The target is a CENP-V/GFA domain-containing protein from Aspergillaceae.

Target sequence: MPTATCACNAVRIEFAEACVCHCLECRKSSGSTHGLNLIVPGVGFLISGNPTAFSYKANSGCRVNRYFCSKCGINLYSDAEGVPVKFVKSGAVDDLVLDECNPNIEFFVRRRPAWQGSITGAEQKDDM

Starting nanobody, numbered sequentially along the chain: QVQLVESGGGLVQAGGSLRLSCAASESISNFAVIGWFRQAPGPEREFVATIDIKYDATYYRNSVKGRFTISRDNAKNTVYLQMNNMKPEDTAVYYCAAMRSYLIFLGDFWDYWGQGTQVTVSS

Predicted structure:
């Protein structure tokens, strides 16, 4: 099972799955053509420092939280009440961990740019 | 097509109890998470209680801990919300919601919703 740690061992993340999402929210929050999210259990999820939260209402009316570093602006992860996992932005993890996290699904693939190929082995969803 | 059907809503006096049921059209073991949200007048649906199906772990909004209990009956494809010591602030439309898998984009987490059942707590 892939894991990530910082140099001081203050953060350890155990990854269950990875996904790519081409929806507009993921595109905008990532500053890319898509979001690559690592799905980690909320149990044992540890954060050092003081990330800033931006909260918004999803289409369902449920609150979603996006966490970022207010000093450097880097997006870190998202969560919501009642959801037992965290969605960690892949840009926040080291290279060794990323090599182990082949995405197994792509969401909103109808928004994928024409020049961008699908990920080999990943399930393809037009929507969610 | 997945269907979630709530039942058991109604009028109850403060301090009373009510049990909600959410019957699923397929095995509840096919979901990662299933549970209850509620909406009083306003645009936001409020988390109440969820159960992680694989690990049988339960999660509660702080204001309902110790009063509400979520449970399931796999044989009946049903999830329950036992609501005890009810208060007027529990008045809302209660919705059953389910998540197929943890593979969720950040725009919205819940794939399936019921139509809702009204719960009213009188003083």
């Amino acid at each position: 099972m892939p894991t990530a740690t910082c140099a001081c061992n203050a953060v350890r993340i155990e990854f269950a799955e990875a996904c790519v999402c081409h929806c507009l929210e993921c595109r905008k929050s990532s500053g890319s053509t898509h979001g690559l999210n690592l799905i980690v259990p909320g149990v044992g999820f540890l954060i050092s420092g003081n990330p800033t939260a931006f909260s918004y209402k999803a289409n369902s009316g449920c609150r979603v939280n996006r966490y970022f570093c207010s000093k450097c602006g880097i997006n870190l992860y998202s969560d919501a009440e009642g959801v037992p996992v965290k969605f960690v932005k892949s840009g926040a993890v080291d290279d060794l961990v990323l090599d182990e996290c082949n995405p197994n699904i792509e969401f909103f693939v109808r928004r994928r740019p024409a020049w961008q190929g699908s990920i080999t082995g990943a399930e393809q969803k037009d929507d969610m | 097509q997945v269907q979630l059907v709530e039942s058991g809503g109604g009028l109850v006096q403060a301090g009373g109890s009510l049990r909600l049921s959410c019957a699923a059209s397929e095995s509840i073991s096919n979901f990662a998470v299933i549970g209850w949200f509620r909406q009083a007048p306003g645009p936001e649906r409020e988390f109440v209680a969820t159960i992680d199906i694989k690990y049988d772990a339960t999660y509660y909004r702080n204001s309902v801990k110790g009063r509400f209990t979520i449970s399931r009956d796999n044989a009946k494809n049903t999830v329950y919300l036992q609501m005890n010591n009810m208060k007027p602030e529990d008045t809302a439309v209660y919705y059953c919601a389910a998540m197929r898998s943890y593979l969720i984009f950040l725009g919205d987490f819940w794939d399936y919703w019921g139509q809702g059942t009204q719960v009213t707590v009188s003083s």

All the structures and effects described here are computed predictions, and none has been checked by experiment.

The first round applies T50->K + D108->S to the starting nanobody, and predicted binding is weaker. In the baseline, the binder's T50, in CDR2, lies against the target's G82 and hydrogen-bonds to its backbone. The binder's D108, in CDR3, touches the target's A58 and S60 and hydrogen-bonds to both the side chain and the backbone of S60. The variant cannot be placed reliably on the target, so its contacts are unknown. Lysine may be too long for a close approach to a glycine backbone, and serine gives up the charge of aspartate, but the effects of the two substitutions cannot be separated.

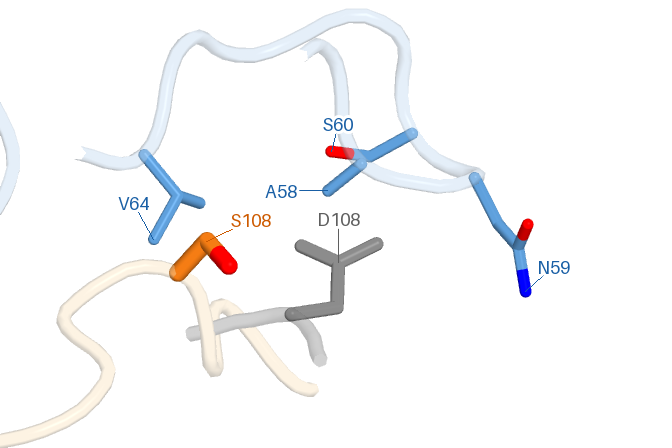
D108->S, with the variant laid onto the earlier pose, showing the old side chain in gray, the new one in orange and the target's A58, N59, S60 and V64 in blue. Only one of the repeated predictions is pictured each time, with dashes for its possible hydrogen bonds; some don't hold up in repeat predictions, and the text doesn't count them.

D52->Y, in CDR2, gives a predicted loss. The original aspartate only grazes the target's P84. An aromatic ring can stack well against proline, yet no dependable binding arrangement emerges for this variant. Crowding is one possibility, since the binder's V33, Y59 and Y102 already surround P84, although the contacts do not establish a cause.

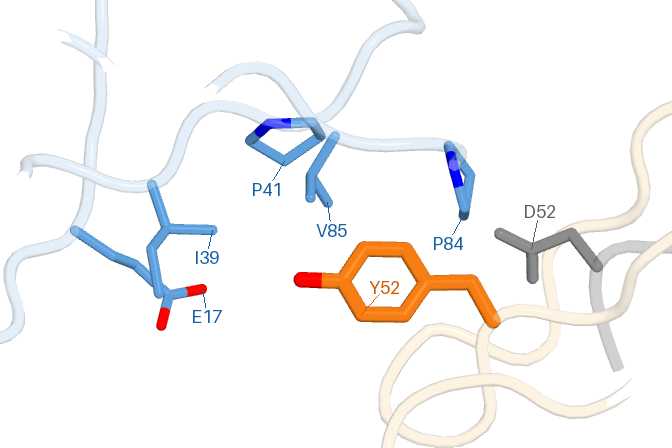
D52->Y beside the target's E17, I39, P41, P84 and V85.

With Y102->N + W110->F, both in CDR3, the nanobody is predicted to bind worse. The baseline's Y102 covers the target's P84 and V85, while its W110 rests against the target's V83. The variant's position is too uncertain to yield new contacts. Both substitutions shrink the surface offered to this hydrophobic stretch, and asparagine also makes it more polar, so either could contribute to the loss.

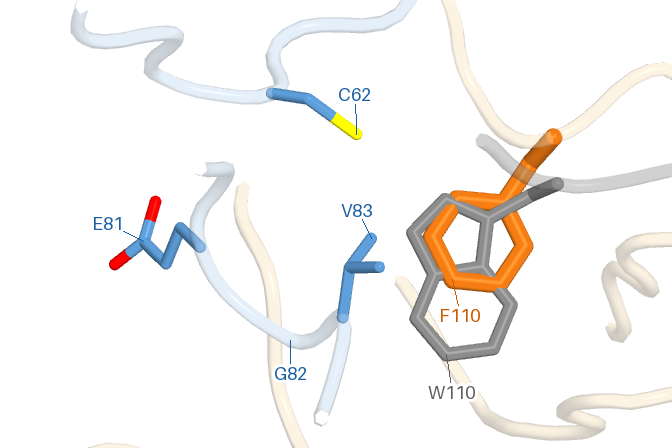
W110->F near the target's C62, E81, G82 and V83.

The CDR3 substitution I104->E leaves predicted binding essentially unchanged. Isoleucine makes a nonpolar contact with the target's F87. Glutamate keeps that contact, hydrogen-bonds to the target's N37 and S78, and forms a salt bridge with its K89. Elsewhere the binder's D52 settles against P84, but its F105, W110 and W113 lose touch with the target's C21, V83 and S60, respectively. These losses, together with the cost of stripping water from a carboxylate, may cancel the value of the new polar bonds. The baseline keeps isoleucine.

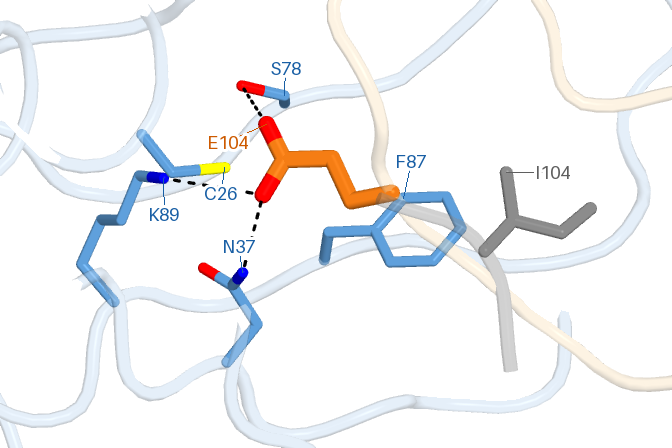
I104->E among the target's C26, N37, S78, F87 and K89.

A predicted loss follows Y59->G in CDR2. The binder's tyrosine sits against the target's P84, and with glycine in its place the complex has no well-defined geometry. Because this substitution is made alone, it gives direct support for keeping the tyrosine. The likely reason is the missing contact between ring and proline, though the added backbone flexibility of glycine could also matter.

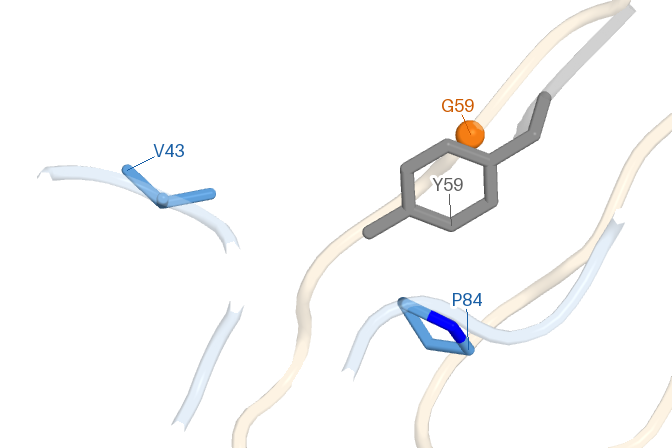
Y59->G next to the target's V43 and P84.

Predicted binding is also weaker for D52->V + L106->Y. In the baseline, the binder's D52 is at the edge of the target's P84. Its L106, in CDR3, nestles against the target's S78 and F87 and makes a backbone hydrogen bond to Y56. No trustworthy placement is found for the variant. A long, rigid tyrosine may not fit where leucine does, but the simultaneous removal of the aspartate could equally be responsible.

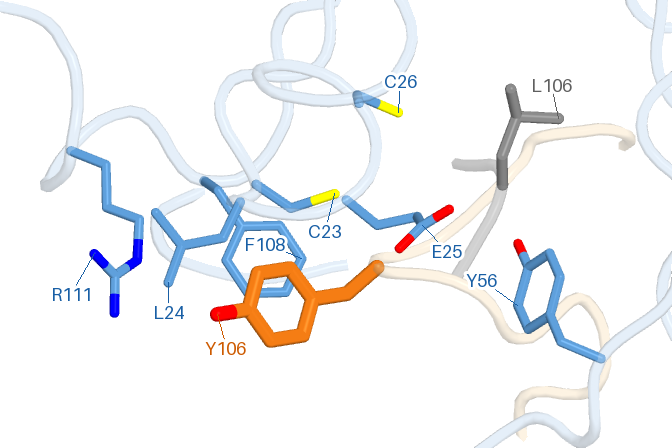
L106->Y, with the variant laid onto the earlier pose, near the target's C23, L24, E25, C26, Y56, F108 and R111.

D108->E produces neither a clear predicted gain nor a loss. The longer glutamate gives up the hydrogen bonds to the target's S60 and only brushes E25, A58 and M128. The nanobody also shifts on the target. Its I104 moves from the target's F87 to F107, its F105 trades C21 for S78, its D52 gains P84, and its M99 leaves V83. The S60 bonds thus appear dispensable in this rearranged complex, which retains the negative charge. The starting design remains the baseline.

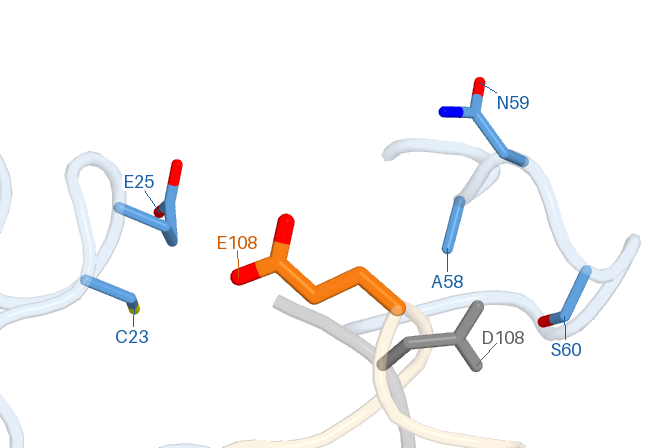
D108->E with the target's C23, E25, A58, N59 and S60.

With F105->S in CDR3, the nanobody is predicted to bind better. The phenylalanine spreads across the target's C21, C23, C26, F108 and M128, whereas the much smaller serine lies against the target's F107. The binder's D52 gains contact with P84, while its Y102 and D108 ease away from P84 and S60, respectively. Contacts alone do not account for the gain, since a broad nonpolar interaction disappears. The ring may fit awkwardly against the cysteine cluster, so that removing it lets the loop sit more comfortably. S105 enters the baseline.

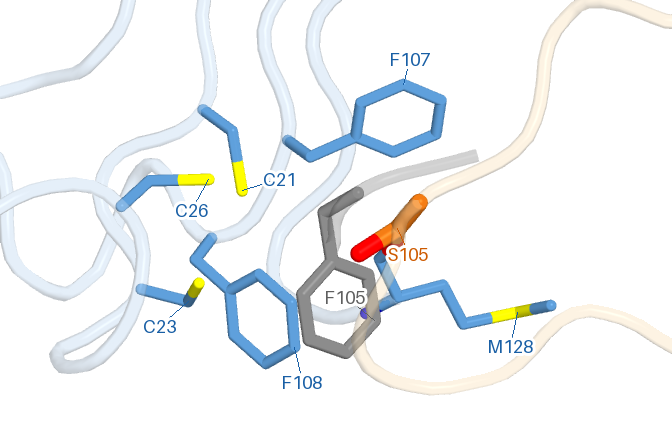
F105->S facing the target's C21, C23, C26, F107, F108 and M128.

G107->S, two residues along the same loop, brings a further predicted gain. The binder's glycine makes only glancing contact with the target's A58 and N59. Serine reaches the target's C23 and F108, both formerly touched by the binder's F105, and its backbone hydrogen-bonds to the backbone of N59. The binder's Y102 and D108 also recover their contacts with P84 and S60. A small side chain here plausibly fills available space while restraining the loop in a shape suited to backbone pairing. The baseline now carries both serines.

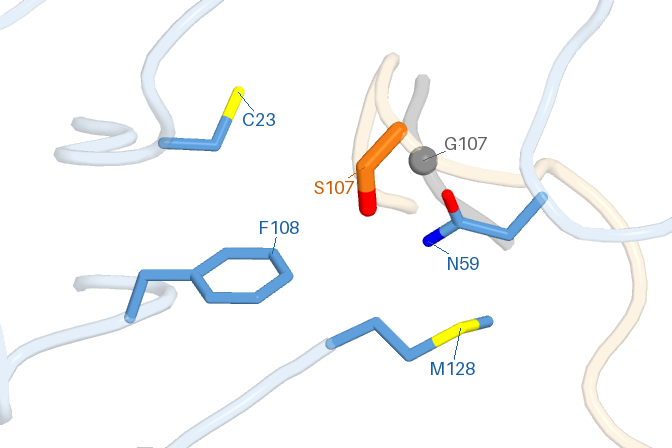
G107->S beside the target's C23, N59, F108 and M128.

For S105->Y, predicted binding is much weaker. In the current baseline the serine touches the target's F107 and M128, and the tyrosine variant has no credible placement. The result agrees with the earlier benefit of removing phenylalanine and suggests that this position accommodates aromatic bulk poorly. Room may be scarcer still now that the binder's S107 occupies part of the neighboring surface.

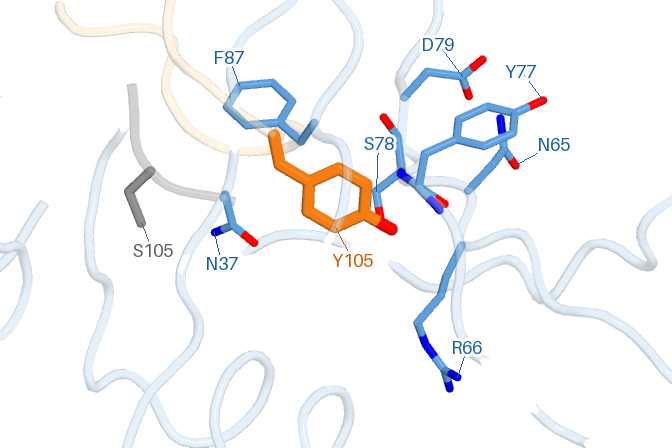
S105->Y, with the variant laid onto the earlier pose, shown with the target's N37, N65, R66, Y77, S78, D79 and F87.

L103->W in CDR3 results in a predicted loss. Leucine lies against the target's E17, N104 and I105, while tryptophan contacts C19 and F107 instead. The binder's D108 also picks up the target's A58. The indole finds hydrophobic partners, but apparently they do not make up for those it abandons. The more compact leucine probably matches this part of the surface better, and it is retained.

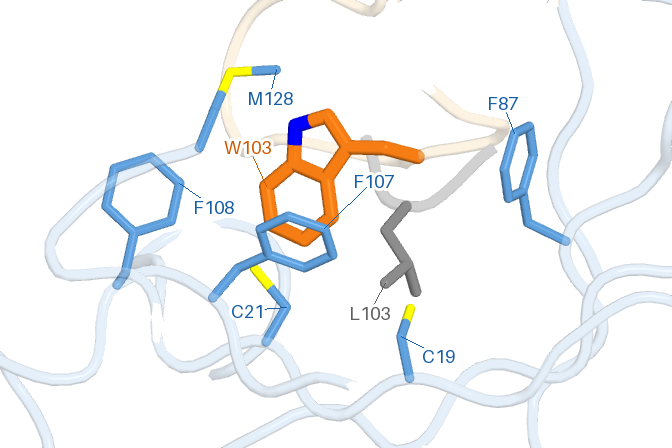
L103->W, with the old binder laid onto the new pose, among the target's C19, C21, F87, F107, F108 and M128.

The D108->Y variant is predicted to bind worse. Aspartate hydrogen-bonds to the side chain and backbone of the target's S60 and touches M128. Tyrosine keeps M128, hydrogen-bonds to the target's N59 and reaches its F108. Meanwhile the binder's S107 loses that same F108, its L106 loses C26, and its framework residue R45 no longer rests against G61. The ring seems to make its contacts at its neighbors' expense, and it also removes the charge that glutamate preserved.

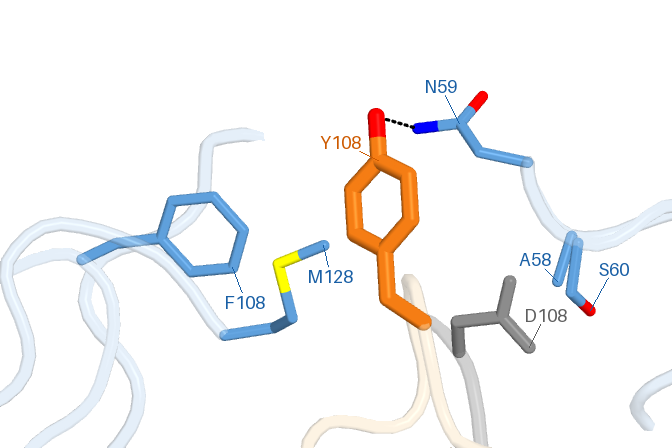
D108->Y near the target's A58, N59, S60, F108 and M128.

A large predicted loss accompanies D52->L + Y102->A. Both original residues now contact the target's P84, and the binder's Y102 also covers V85. How the variant would sit on the target is unresolved. Alanine removes the aromatic surface, and leucine puts a nonpolar group in place of a charged one. Every variant altering either position has fared worse, but Y102 is never changed alone, so its share remains uncertain.

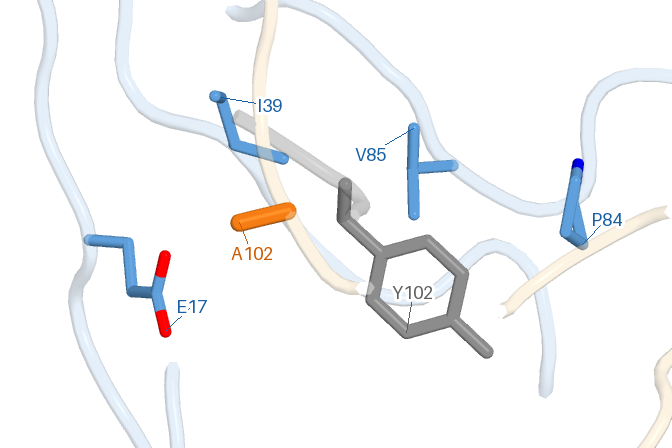
Y102->A, with the variant laid onto the earlier pose, beside the target's E17, I39, P84 and V85.

With D108->G, predicted binding is far weaker. Glycine keeps a backbone hydrogen bond to the target's S60 but has no side chain to engage S60 or M128, and the nanobody shifts. Its E44 gains a salt bridge with the target's K57, and its Y102 reaches I39 and F87. However, its R45 loses both contact and backbone pairing with G61, and its L103 leaves the target's N104. Since glutamate is tolerated on the earlier baseline without the S60 bonds, their disruption is unlikely to be the whole explanation. An acidic side chain may matter in itself, and glycine may also loosen the loop.

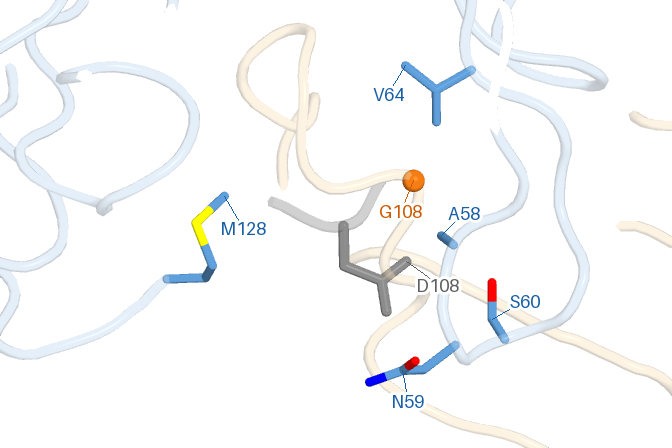
D108->G with the target's A58, N59, S60, V64 and M128.

The CDR3 pair I104->A + F109->I yields a predicted gain. Alanine still touches the target's F87, as isoleucine did. At binder position 109, isoleucine keeps phenylalanine's contacts with the target's V64, V83 and F87 and drops the one with A80. Nearby, the binder's S105 gains the target's F108, its L106 regains a backbone hydrogen bond to Y56, and its D108 reaches N59. Smaller nonpolar side chains may let the loop seat more closely, although neither substitution can be credited separately. Both join the baseline.

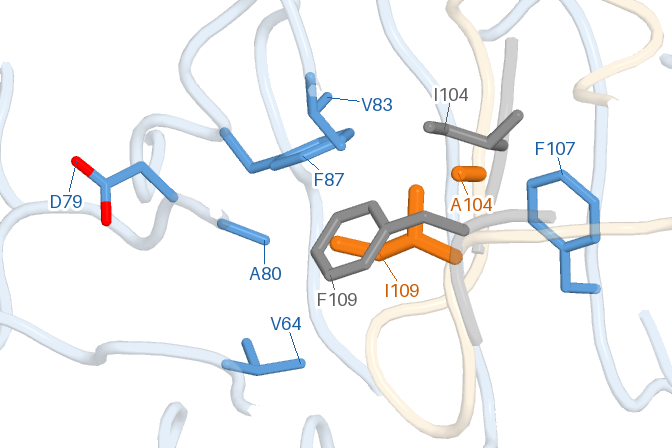
I104->A + F109->I against the target's V64, D79, A80, V83, F87 and F107.

S105->D makes predicted binding weaker. Aspartate retains the serine's contacts with the target's F107 and F108 and adds C21. However, the binder's S107 loses the target's F108, and its D108 loses its close fit against S60 and the hydrogen bond to that residue's backbone. A carboxylate is probably costly to bury among aromatic and cysteine side chains, and it may repel the binder's own D108. Serine, the only residue tried here that is both small and uncharged, stays.

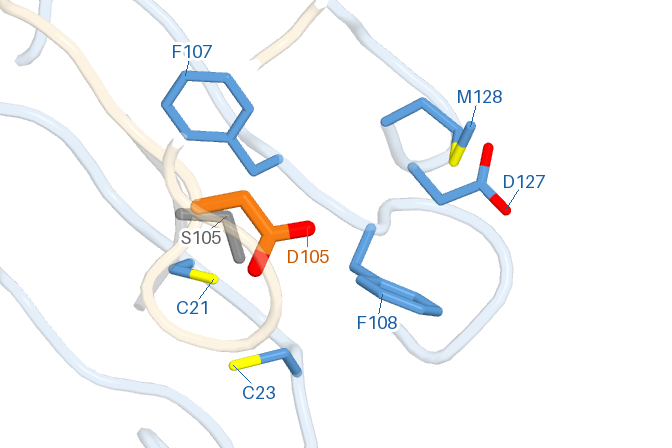
S105->D among the target's C21, C23, F107, F108, D127 and M128.

The best design overall carries I104->A + F105->S + G107->S + F109->I, all in CDR3. It is predicted to bind far better than the starting nanobody, with moderate confidence in the modelled interface.

Final sequence: QVQLVESGGGLVQAGGSLRLSCAASESISNFAVIGWFRQAPGPEREFVATIDIKYDATYYRNSVKGRFTISRDNAKNTVYLQMNNMKPEDTAVYYCAAMRSYLASLSDIWDYWGQGTQVTVSS

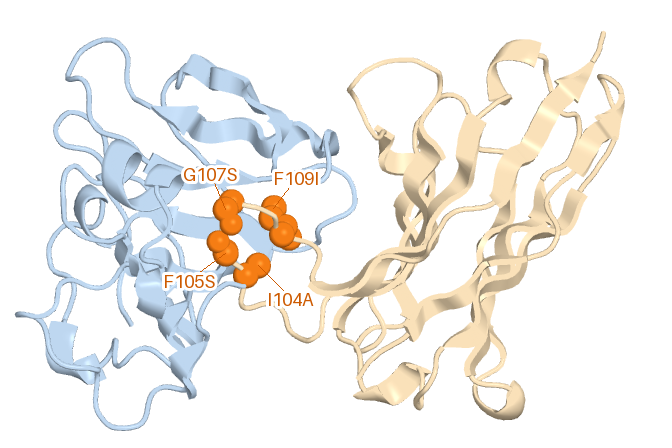
The whole final complex, with the target in pale blue, the binder in pale orange and the side chains that differ from the start as orange spheres.

For this target, the predictions favor a CDR3 built of compact side chains at its center. This means leucine at binder position 103 against the target's I39 and I105, a small uncharged residue at 105 against F107 and F108, and serine at 107, pairing its backbone with N59. Alanine at binder position 104 and isoleucine at 109, supported only as a pair, join L106 around the target's F87. Position 108 favors an acidic residue, with aspartate bonding to the target's S60.

Around this core, the predictions favor keeping the binder's Y59 and D52 by the target's P84. They also support, less directly, Y102 and W110 over the target's V83 to V85 and T50 against G82. The framework adds a salt bridge from E44 to the target's R63 and backbone pairing from R45 to G61, though neither position is varied. The substitutions to avoid are aromatic rings at binder positions 52, 103, 105 and 108, aspartate at 105, and glycine at 59 or 108.